# Varying a minibinder against the putative sulfurtransferase DsrE

The target was the putative sulfurtransferase DsrE from Pseudoalteromonas.

Target sequence: MANIIISYHASVTAHDSLQHLLRFTKSALALGHTVSGVFLYQDAVFHASNHFSLPSDELQVTDIWQSLADLGIKLTLCVTAAEKRGLDITSCEPFEVAGLAEFAMDASKADKWVQIK

Starting binder sequence: GPPRQPALANGMIVMVTSDGREVALFDVRTGELTRYDSLEAYVDSLSEPLTDPEDREFYQAFLDARRQ

Here is the predicted structure of the unmutated complex.
Amino acid sequence: MANIIISYHASVTAHDSLQHLLRFTKSALALGHTVSGVFLYQDAVFHASNHFSLPSDELQVTDIWQSLADLGIKLTLCVTAAEKRGLDITSCEPFEVAGLAEFAMDASKADKWVQIK
Amino acid sequence: GPPRQPALANGMIVMVTSDGREVALFDVRTGELTRYDSLEAYVDSLSEPLTDPEDREFYQAFLDARRQ
Repeated sequence: MANIIISYHASVTAHDSLQHLLRFTKSALALGHTVSGVFLYQDAVFHASNHFSLPSDELQVTDIWQSLADLGIKLTLCVTAAEKRGLDITSCEPFEVAGLAEFAMDASKADKWVQIK
Repeated sequence: GPPRQPALANGMIVMVTSDGREVALFDVRTGELTRYDSLEAYVDSLSEPLTDPEDREFYQAFLDARRQ
């Protein structure tokens, strides 16, 4: 039984990595662990954009993120990584902005930190 | 020591314990699991130096947080 915190680094088109995140998270919860949050860094911050659209026959990444939020997992993104990329963060629900140093401190207090790229 | 690893790519998962003394790298494509004695050891094992400043900032933040 462990508290797990996750950093996610893969772009919006890296569908295999997102499925690995979803599969890992579901398995951890089924084993009785907690997943306290997922933090977006690097190109993954674009997952919080409200300006992308996917064809209906592709993986609906927004629905996956909403399902994680519905499980009580805190979703955040790195404010500086978003600013660096010109991402509009004035509306990024279900994500909240956060700092890298703050996340690193949270990860140092968790039982495990997991990086997914 | 463990074999040299490419920079982290899609399909690779890194797990680090809170004290940074156990690191596991799992390649979901091959099923290979590699262990390292520290985050520093993992970073040293990469086949190329961390040239991406965001990668450097990312791992440095975690090293800094553990140096309480």

All structures and effects on binding described here come from computation, not from measurement.

## 1. E54S

E54S was predicted to leave binding about where it was. In the binder's second helix, E54 had rested against the target's Y41 and Q42 and formed salt bridges with K84 and R85. Serine gave up the charge pairing but stayed against Y41 and hydrogen-bonded to Q42, so the bridges seemed dispensable or replaceable. The starting design remained the parent.

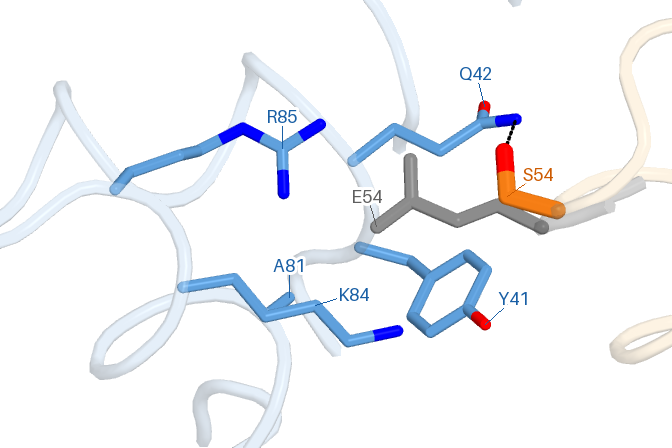
E54S beside target Y41, Q42, K84 and R85, with the old side chain in gray, the new one in orange and target residues in blue. These views use one predicted model apiece and draw its polar contacts as dashes; the discussion ignores those that don't recur across predictions.

## 2. A61F

The predicted effect of A61F was neutral. Further along the same helix, alanine already touched the target's L100, and phenylalanine extended that contact to A101. Covering more of this nonpolar patch apparently offered no net advantage, and the change was not kept.

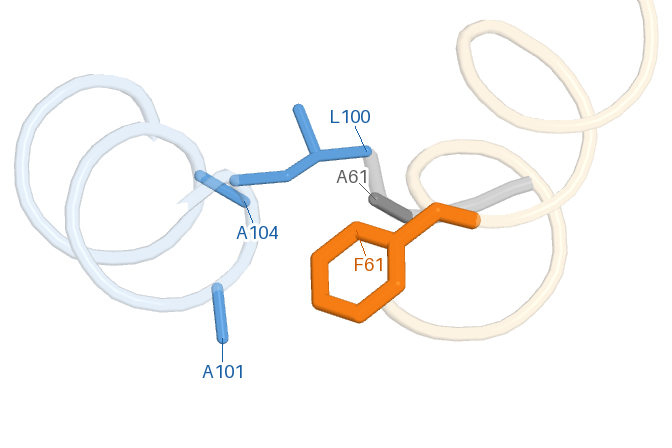
A61F with target L100, A101 and A104.

## 3. V14L

V14L was predicted to boost binding greatly, and the variant became the parent. Position 14 lay in the binder's first strand, which paired with a target strand, and both valine and leucine made a backbone hydrogen bond to the target's Q115.

The differences appeared elsewhere: binder N10 gained hydrogen bonds to target S17 and the backbone of K117, while binder M15 lost touch with target K112. Leucine may have altered how the strand and its preceding loop settled, but its own contacts did not explain so large a gain.

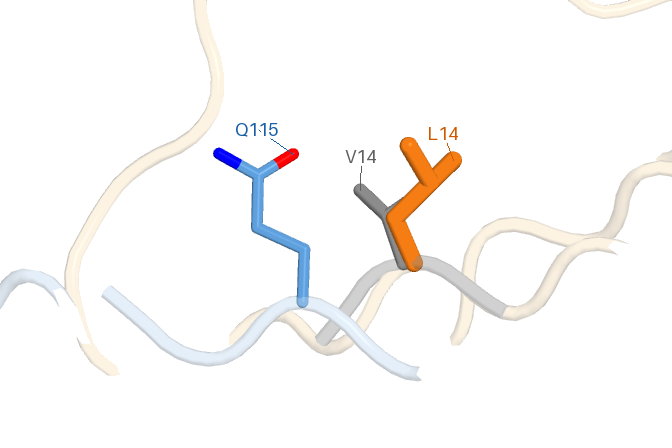
V14L next to target Q115.

## 4. N10E and L39V

Together, N10E and L39V were predicted to be harmless, though no improvement. In the loop before the first strand, glutamate lost the asparagine's hydrogen bonds to target S17 and K117 and sat near the like charge of target D16. In the first helix, the shorter valine no longer reached target W113 consistently. That these losses were tolerated argued against the N10 bonds being the main source of the previous gain. The parent stayed.

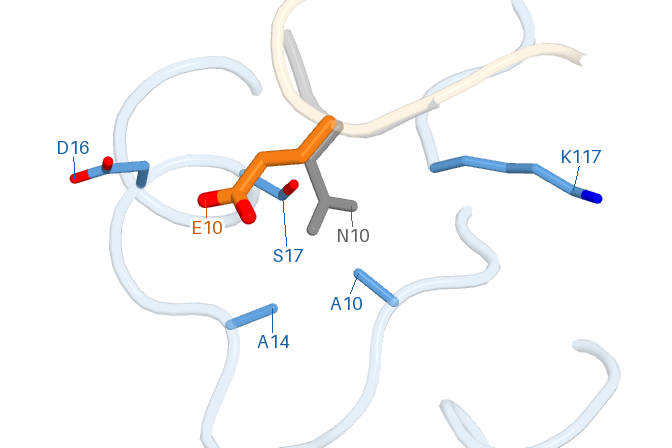
N10E among target A14, D16, S17 and K117.

## 5. L14T and V16A

The variant carrying L14T and V16A was expected to be a weaker binder and was set aside. Both strand positions kept their backbone bonds, to target Q115 and W113 respectively, and threonine even added a hydrogen bond to Q115. Nearby, binder L8 left Q115 and binder N10 lost its hydrogen bonds, although binder M12 gained a backbone bond to target K117. Both changes removed nonpolar bulk from the strand, a plausible cause, but their shares could not be separated.

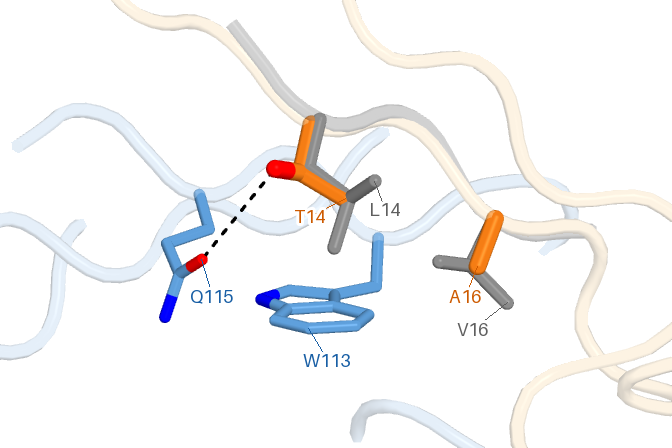
L14T and V16A with target W113 and Q115.

## 6. L8S and G11Y

L8S with G11Y made little predicted difference. The loop leucine had lain against target Q115 and K117, whereas serine only grazed K117. At the start of the strand, tyrosine reached target D16 and made a backbone bond to K117, where the parent's glycine had only marginal contact. Binder M15 also gained contacts while N10 and D55 lost some, so gains and losses may have cancelled. Neither change was kept.

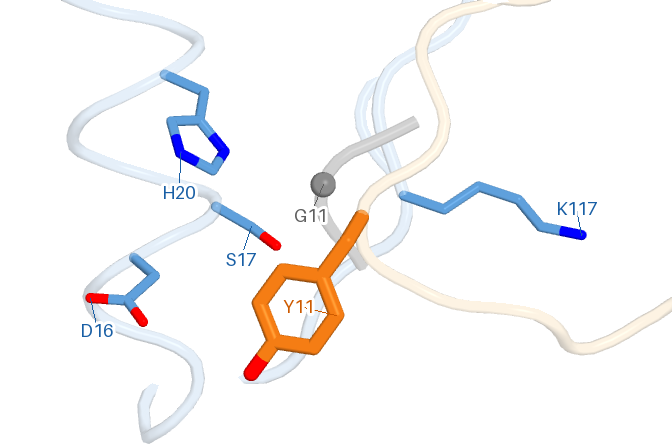
G11Y near target D16, S17, H20 and K117.

## 7. F58Y and Y59T

For F58Y and Y59T, both in the second helix, the predicted effect was strongly negative. F58 had occupied a pocket lined by target S7, H9, Y41, L100, W113 and Q115. Tyrosine kept those neighbours and added hydrogen bonds to S7, H9 and W113. Threonine at 59, however, lost the old ring's contact with W113 and Q115 and its hydrogen bond to Q115, and binder N10 again lost its bonds.

Removing the ring at 59 could account for the result, as could burying a hydroxyl at 58, since a buried polar group must repay the cost of shedding water. The pair was dropped.

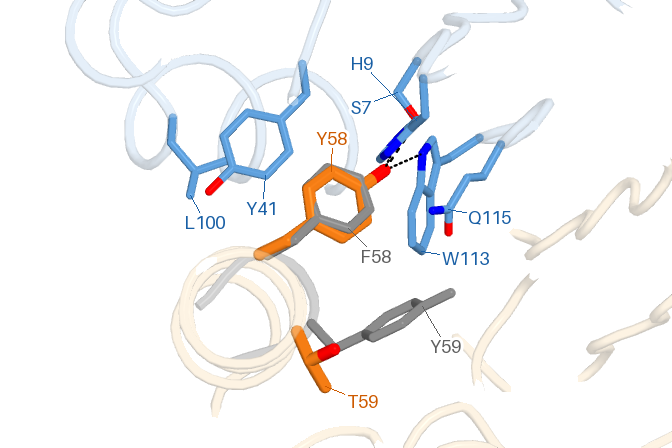
F58Y and Y59T with target S7, H9, Y41, L100, W113 and Q115.

## 8. S18R and F62Y

S18R and F62Y were jointly predicted to be helpful, and both passed into the parent. In the loop after the first strand, arginine kept serine's backbone bond to target D111, added a salt bridge to it, lay along K109 and A110, and hydrogen-bonded to the K109 backbone. In the second helix, tyrosine stayed against target A107 and W113 but exchanged F103 and A104 for S108. The arginine's richer contacts made it the more obvious contributor, although this step did not isolate it.

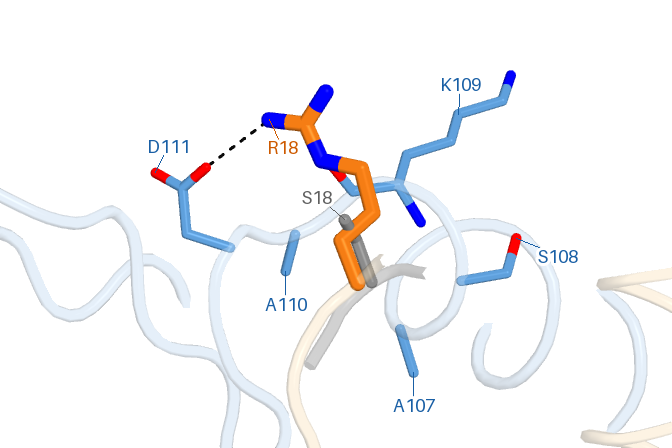
S18R alongside target K109, A110 and D111.

## 9. I13L and Q68F

Predicted binding was essentially unchanged by I13L and Q68F. Leucine in the first strand kept the contact with target I116 and spread onto F24 and V114. At the binder's C terminus, glutamine had touched target M105, but phenylalanine found no lasting partner. The changes may have offset each other or both mattered little, and the parent was retained.

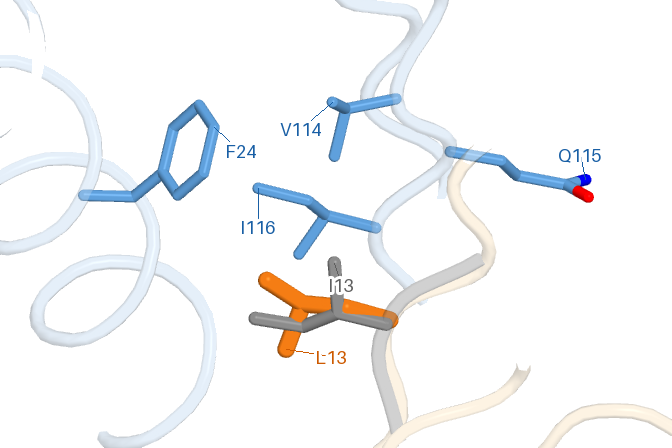
I13L with target F24, V114 and I116.

## 10. A9Q and Y62M

With A9Q and Y62M, the design was expected to be a much stronger binder, and it became the parent. Loop position 9 only brushed target K117, whether as alanine or glutamine. Methionine at 62 kept target W113, left A107 and S108, and returned to F103 and A104. Elsewhere, binder M15 and L39 regained target K112 and W113 respectively, and binder R66 hydrogen-bonded to the A107 backbone.

A flexible, nonpolar side chain may fit between the target's helix and strand better than a rigid tyrosine ring, though a contribution from Q9 could not be excluded.

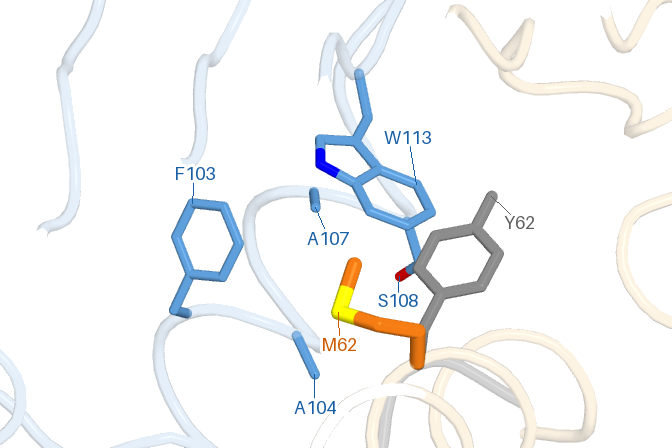
Y62M among target F103, A104, A107, S108 and W113.

## 11. N10D and R18S

N10D combined with R18S was predicted to diminish binding. In this parent, N10 had hydrogen-bonded to the backbone of target K117, but aspartate made only glancing contact. Serine at 18 held on to target D111 while losing K109 and A110, and binder M15 and D55 also lost contacts. The result fitted a useful role for arginine, but the loops at both ends of the strand had changed at once. The parent kept N10 and R18.

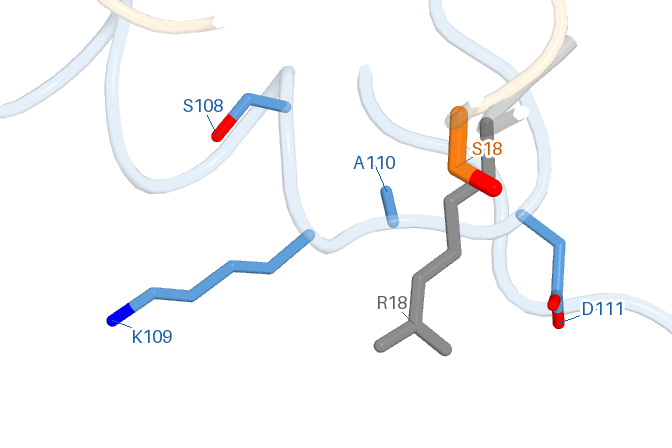
R18S beside target K109, A110 and D111.

## 12. N10E and M12Q

The pairing of N10E and M12Q had no appreciable predicted effect and was not carried forward. Glutamate traded the bonds to target K117 for contact with target A14. In the strand, glutamine made a backbone bond to K117, which methionine had scarcely touched, perhaps compensating. Since an acid at 10 had again been tolerated, R18S looked the likelier cause of the previous loss, although aspartate and glutamate need not behave alike.

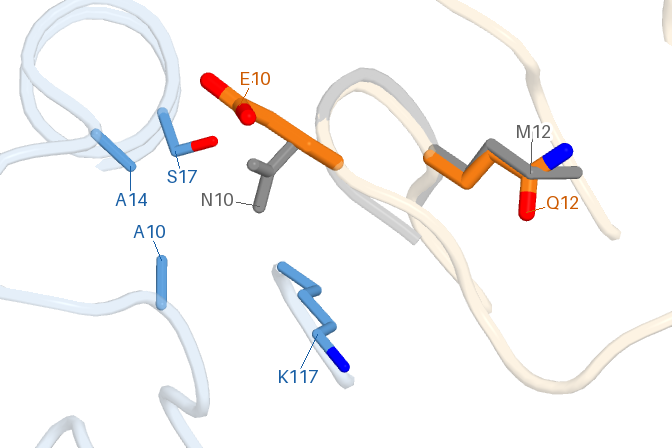
N10E and M12Q with target A10, A14, S17 and K117.

## 13. E54D and D55K

E54D and D55K, early in the second helix, were predicted to be harmless. Aspartate stayed against target Y41 and Q42, added a backbone hydrogen bond to Y41, and paired with K84 instead of R85. Lysine at 55 still touched Q42 but lost the hydrogen bond to it and the salt bridge to target K117. Tolerance of a charge reversal suggested that this bridge contributed little, as is common where water competes for the charges. The parent was unchanged.

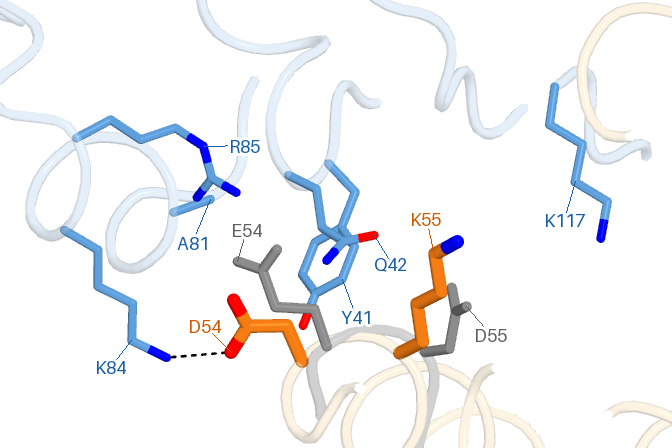
E54D and D55K near target Y41, Q42, K84, R85 and K117.

## 14. V16A and L39D

V16A with L39D was predicted to be harmful, and neither was kept. Both binder residues had touched target W113. Alanine retained that contact and its backbone bond, with less nonpolar surface to offer, while aspartate had no stable target contact. Binder N10 also let go of the target's K117 backbone.

V16A had now appeared in two unfavourable variants, whereas L39V had been tolerated, which pointed to the valine at 16. Still, placing a charge at the formerly nonpolar position 39 could have carried its own cost.

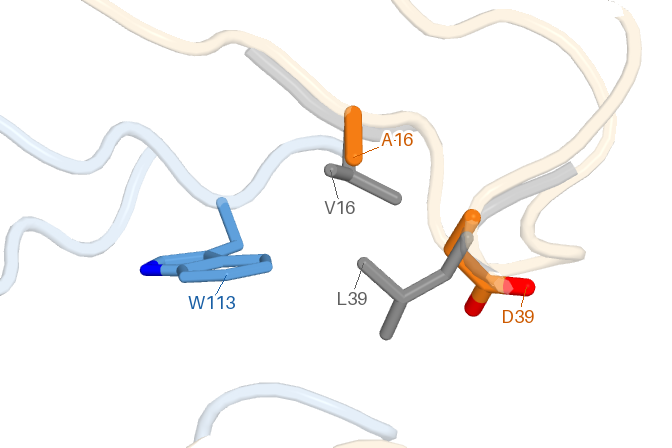
V16A and L39D with target W113.

## 15. V28N and D55T

The design with V28N and D55T was expected to bind about as well as the parent, which it did not replace. Asparagine kept the loop's contact with target H20 and added a hydrogen bond to it. Threonine preserved the hydrogen bond to target Q42 without the K117 salt bridge, again suggesting that position 55 did not need a negative charge.

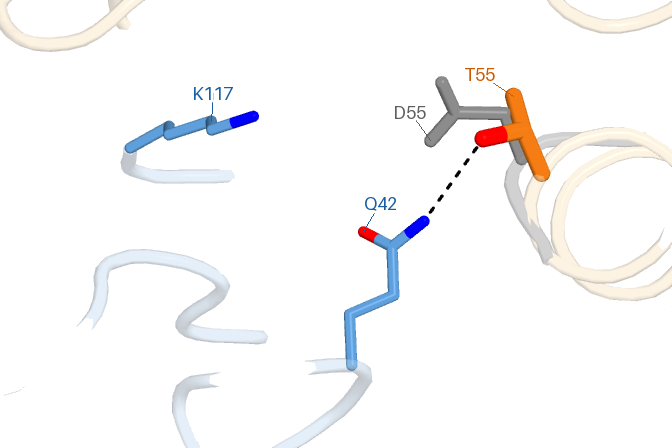
D55T with target Q42 and K117.

## 16. F58A

On its own, F58A had a negative predicted effect. The ring had contacted target S7, H9, Y41, L100, F103 and W113, and alanine reached only Y41. The hydrogen bonds from binder G11 to target K117 and from binder R66 to target A107 also disappeared. An underfilled pocket was the simplest explanation, and F58 stayed.

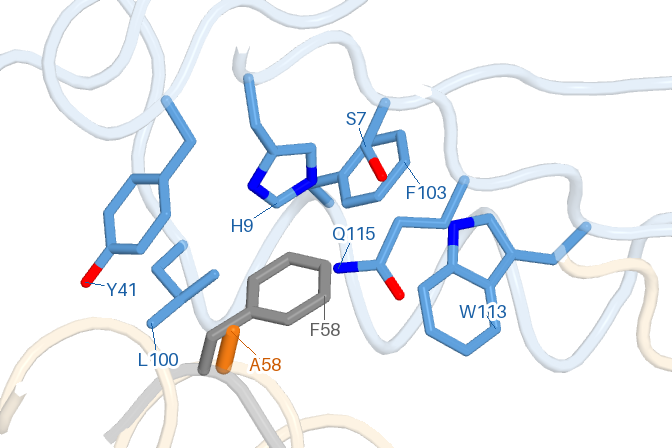
F58A surrounded by target S7, H9, Y41, L100, F103 and W113.

## 17. M15Y and E54Q

M15Y and E54Q together were predicted to diminish binding and were not adopted. On the strand, tyrosine kept methionine's contacts with target K112 and V114 and added a hydrogen bond to K112. Glutamine at 54 replaced the salt bridge to target R85 with a hydrogen bond, and binder N10 lost its bonds to target K117. Since serine had been tolerated at 54 in an earlier parent, the bulky ring at 15 was the likelier problem, but the contacts did not settle it.

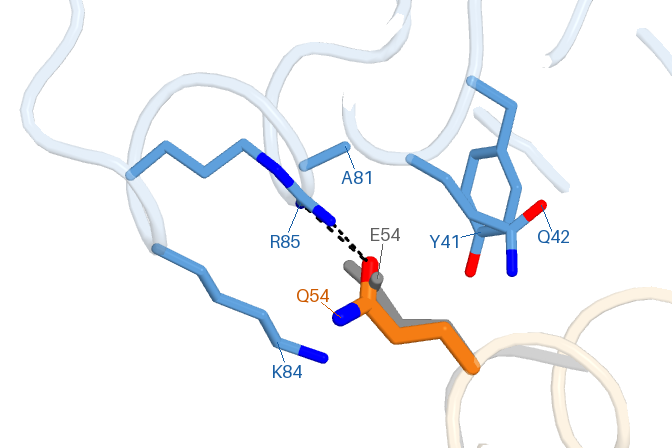
E54Q beside target Y41, Q42, K84 and R85.

## The best design and what the predictions favor

The best design was the parent from step 10, which differed from the start by A9Q, V14L, S18R and F62M. It was expected to be a far stronger binder than the start, and its interface was modelled with confidence.

Final binder sequence: GPPRQPALQNGMILMVTRDGREVALFDVRTGELTRYDSLEAYVDSLSEPLTDPEDREFYQAMLDARRQ

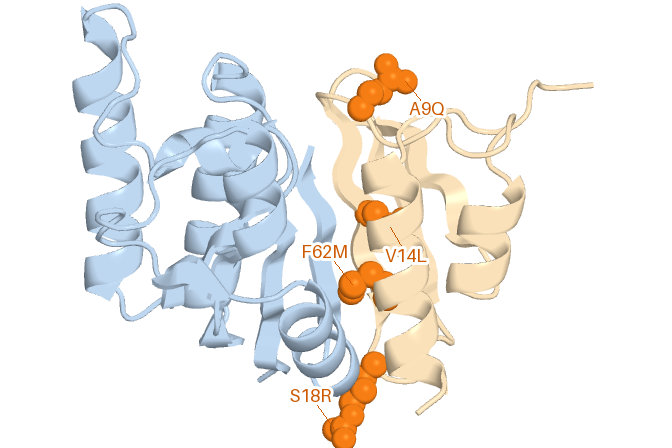
The whole final complex, with the target in pale blue, the binder in pale orange and side chains that differ from the start as orange spheres.

The predictions favored a binder strand paired through its backbone with target W113, Q115 and K117 and carrying substantial nonpolar side chains. Leucine at binder position 14 was the only gain traced to a single change, while the case for methionine at 15 and valine at 16 rested on paired changes. So did the case for arginine at 18, which reached along target K109 to D111.

From the second helix, they favored nonpolar cover around target L100, F103 and W113. Binder F58 filled the pocket and had the most direct support. Tyrosine at 59 against target Q115 and a flexible methionine at 62 also belonged to the preferred combinations.

The things to avoid were emptying the pocket at 58, combining F58Y with Y59T, and trimming nonpolar bulk from the strand, and possibly also a charge at 39 or a ring at 15. Binder positions 10, 54 and 55 each tolerated some changes of charge. Extra hydrogen bonds were a poor guide, appearing in several variants predicted to bind more weakly, so nonpolar fit seemed to matter more to this target.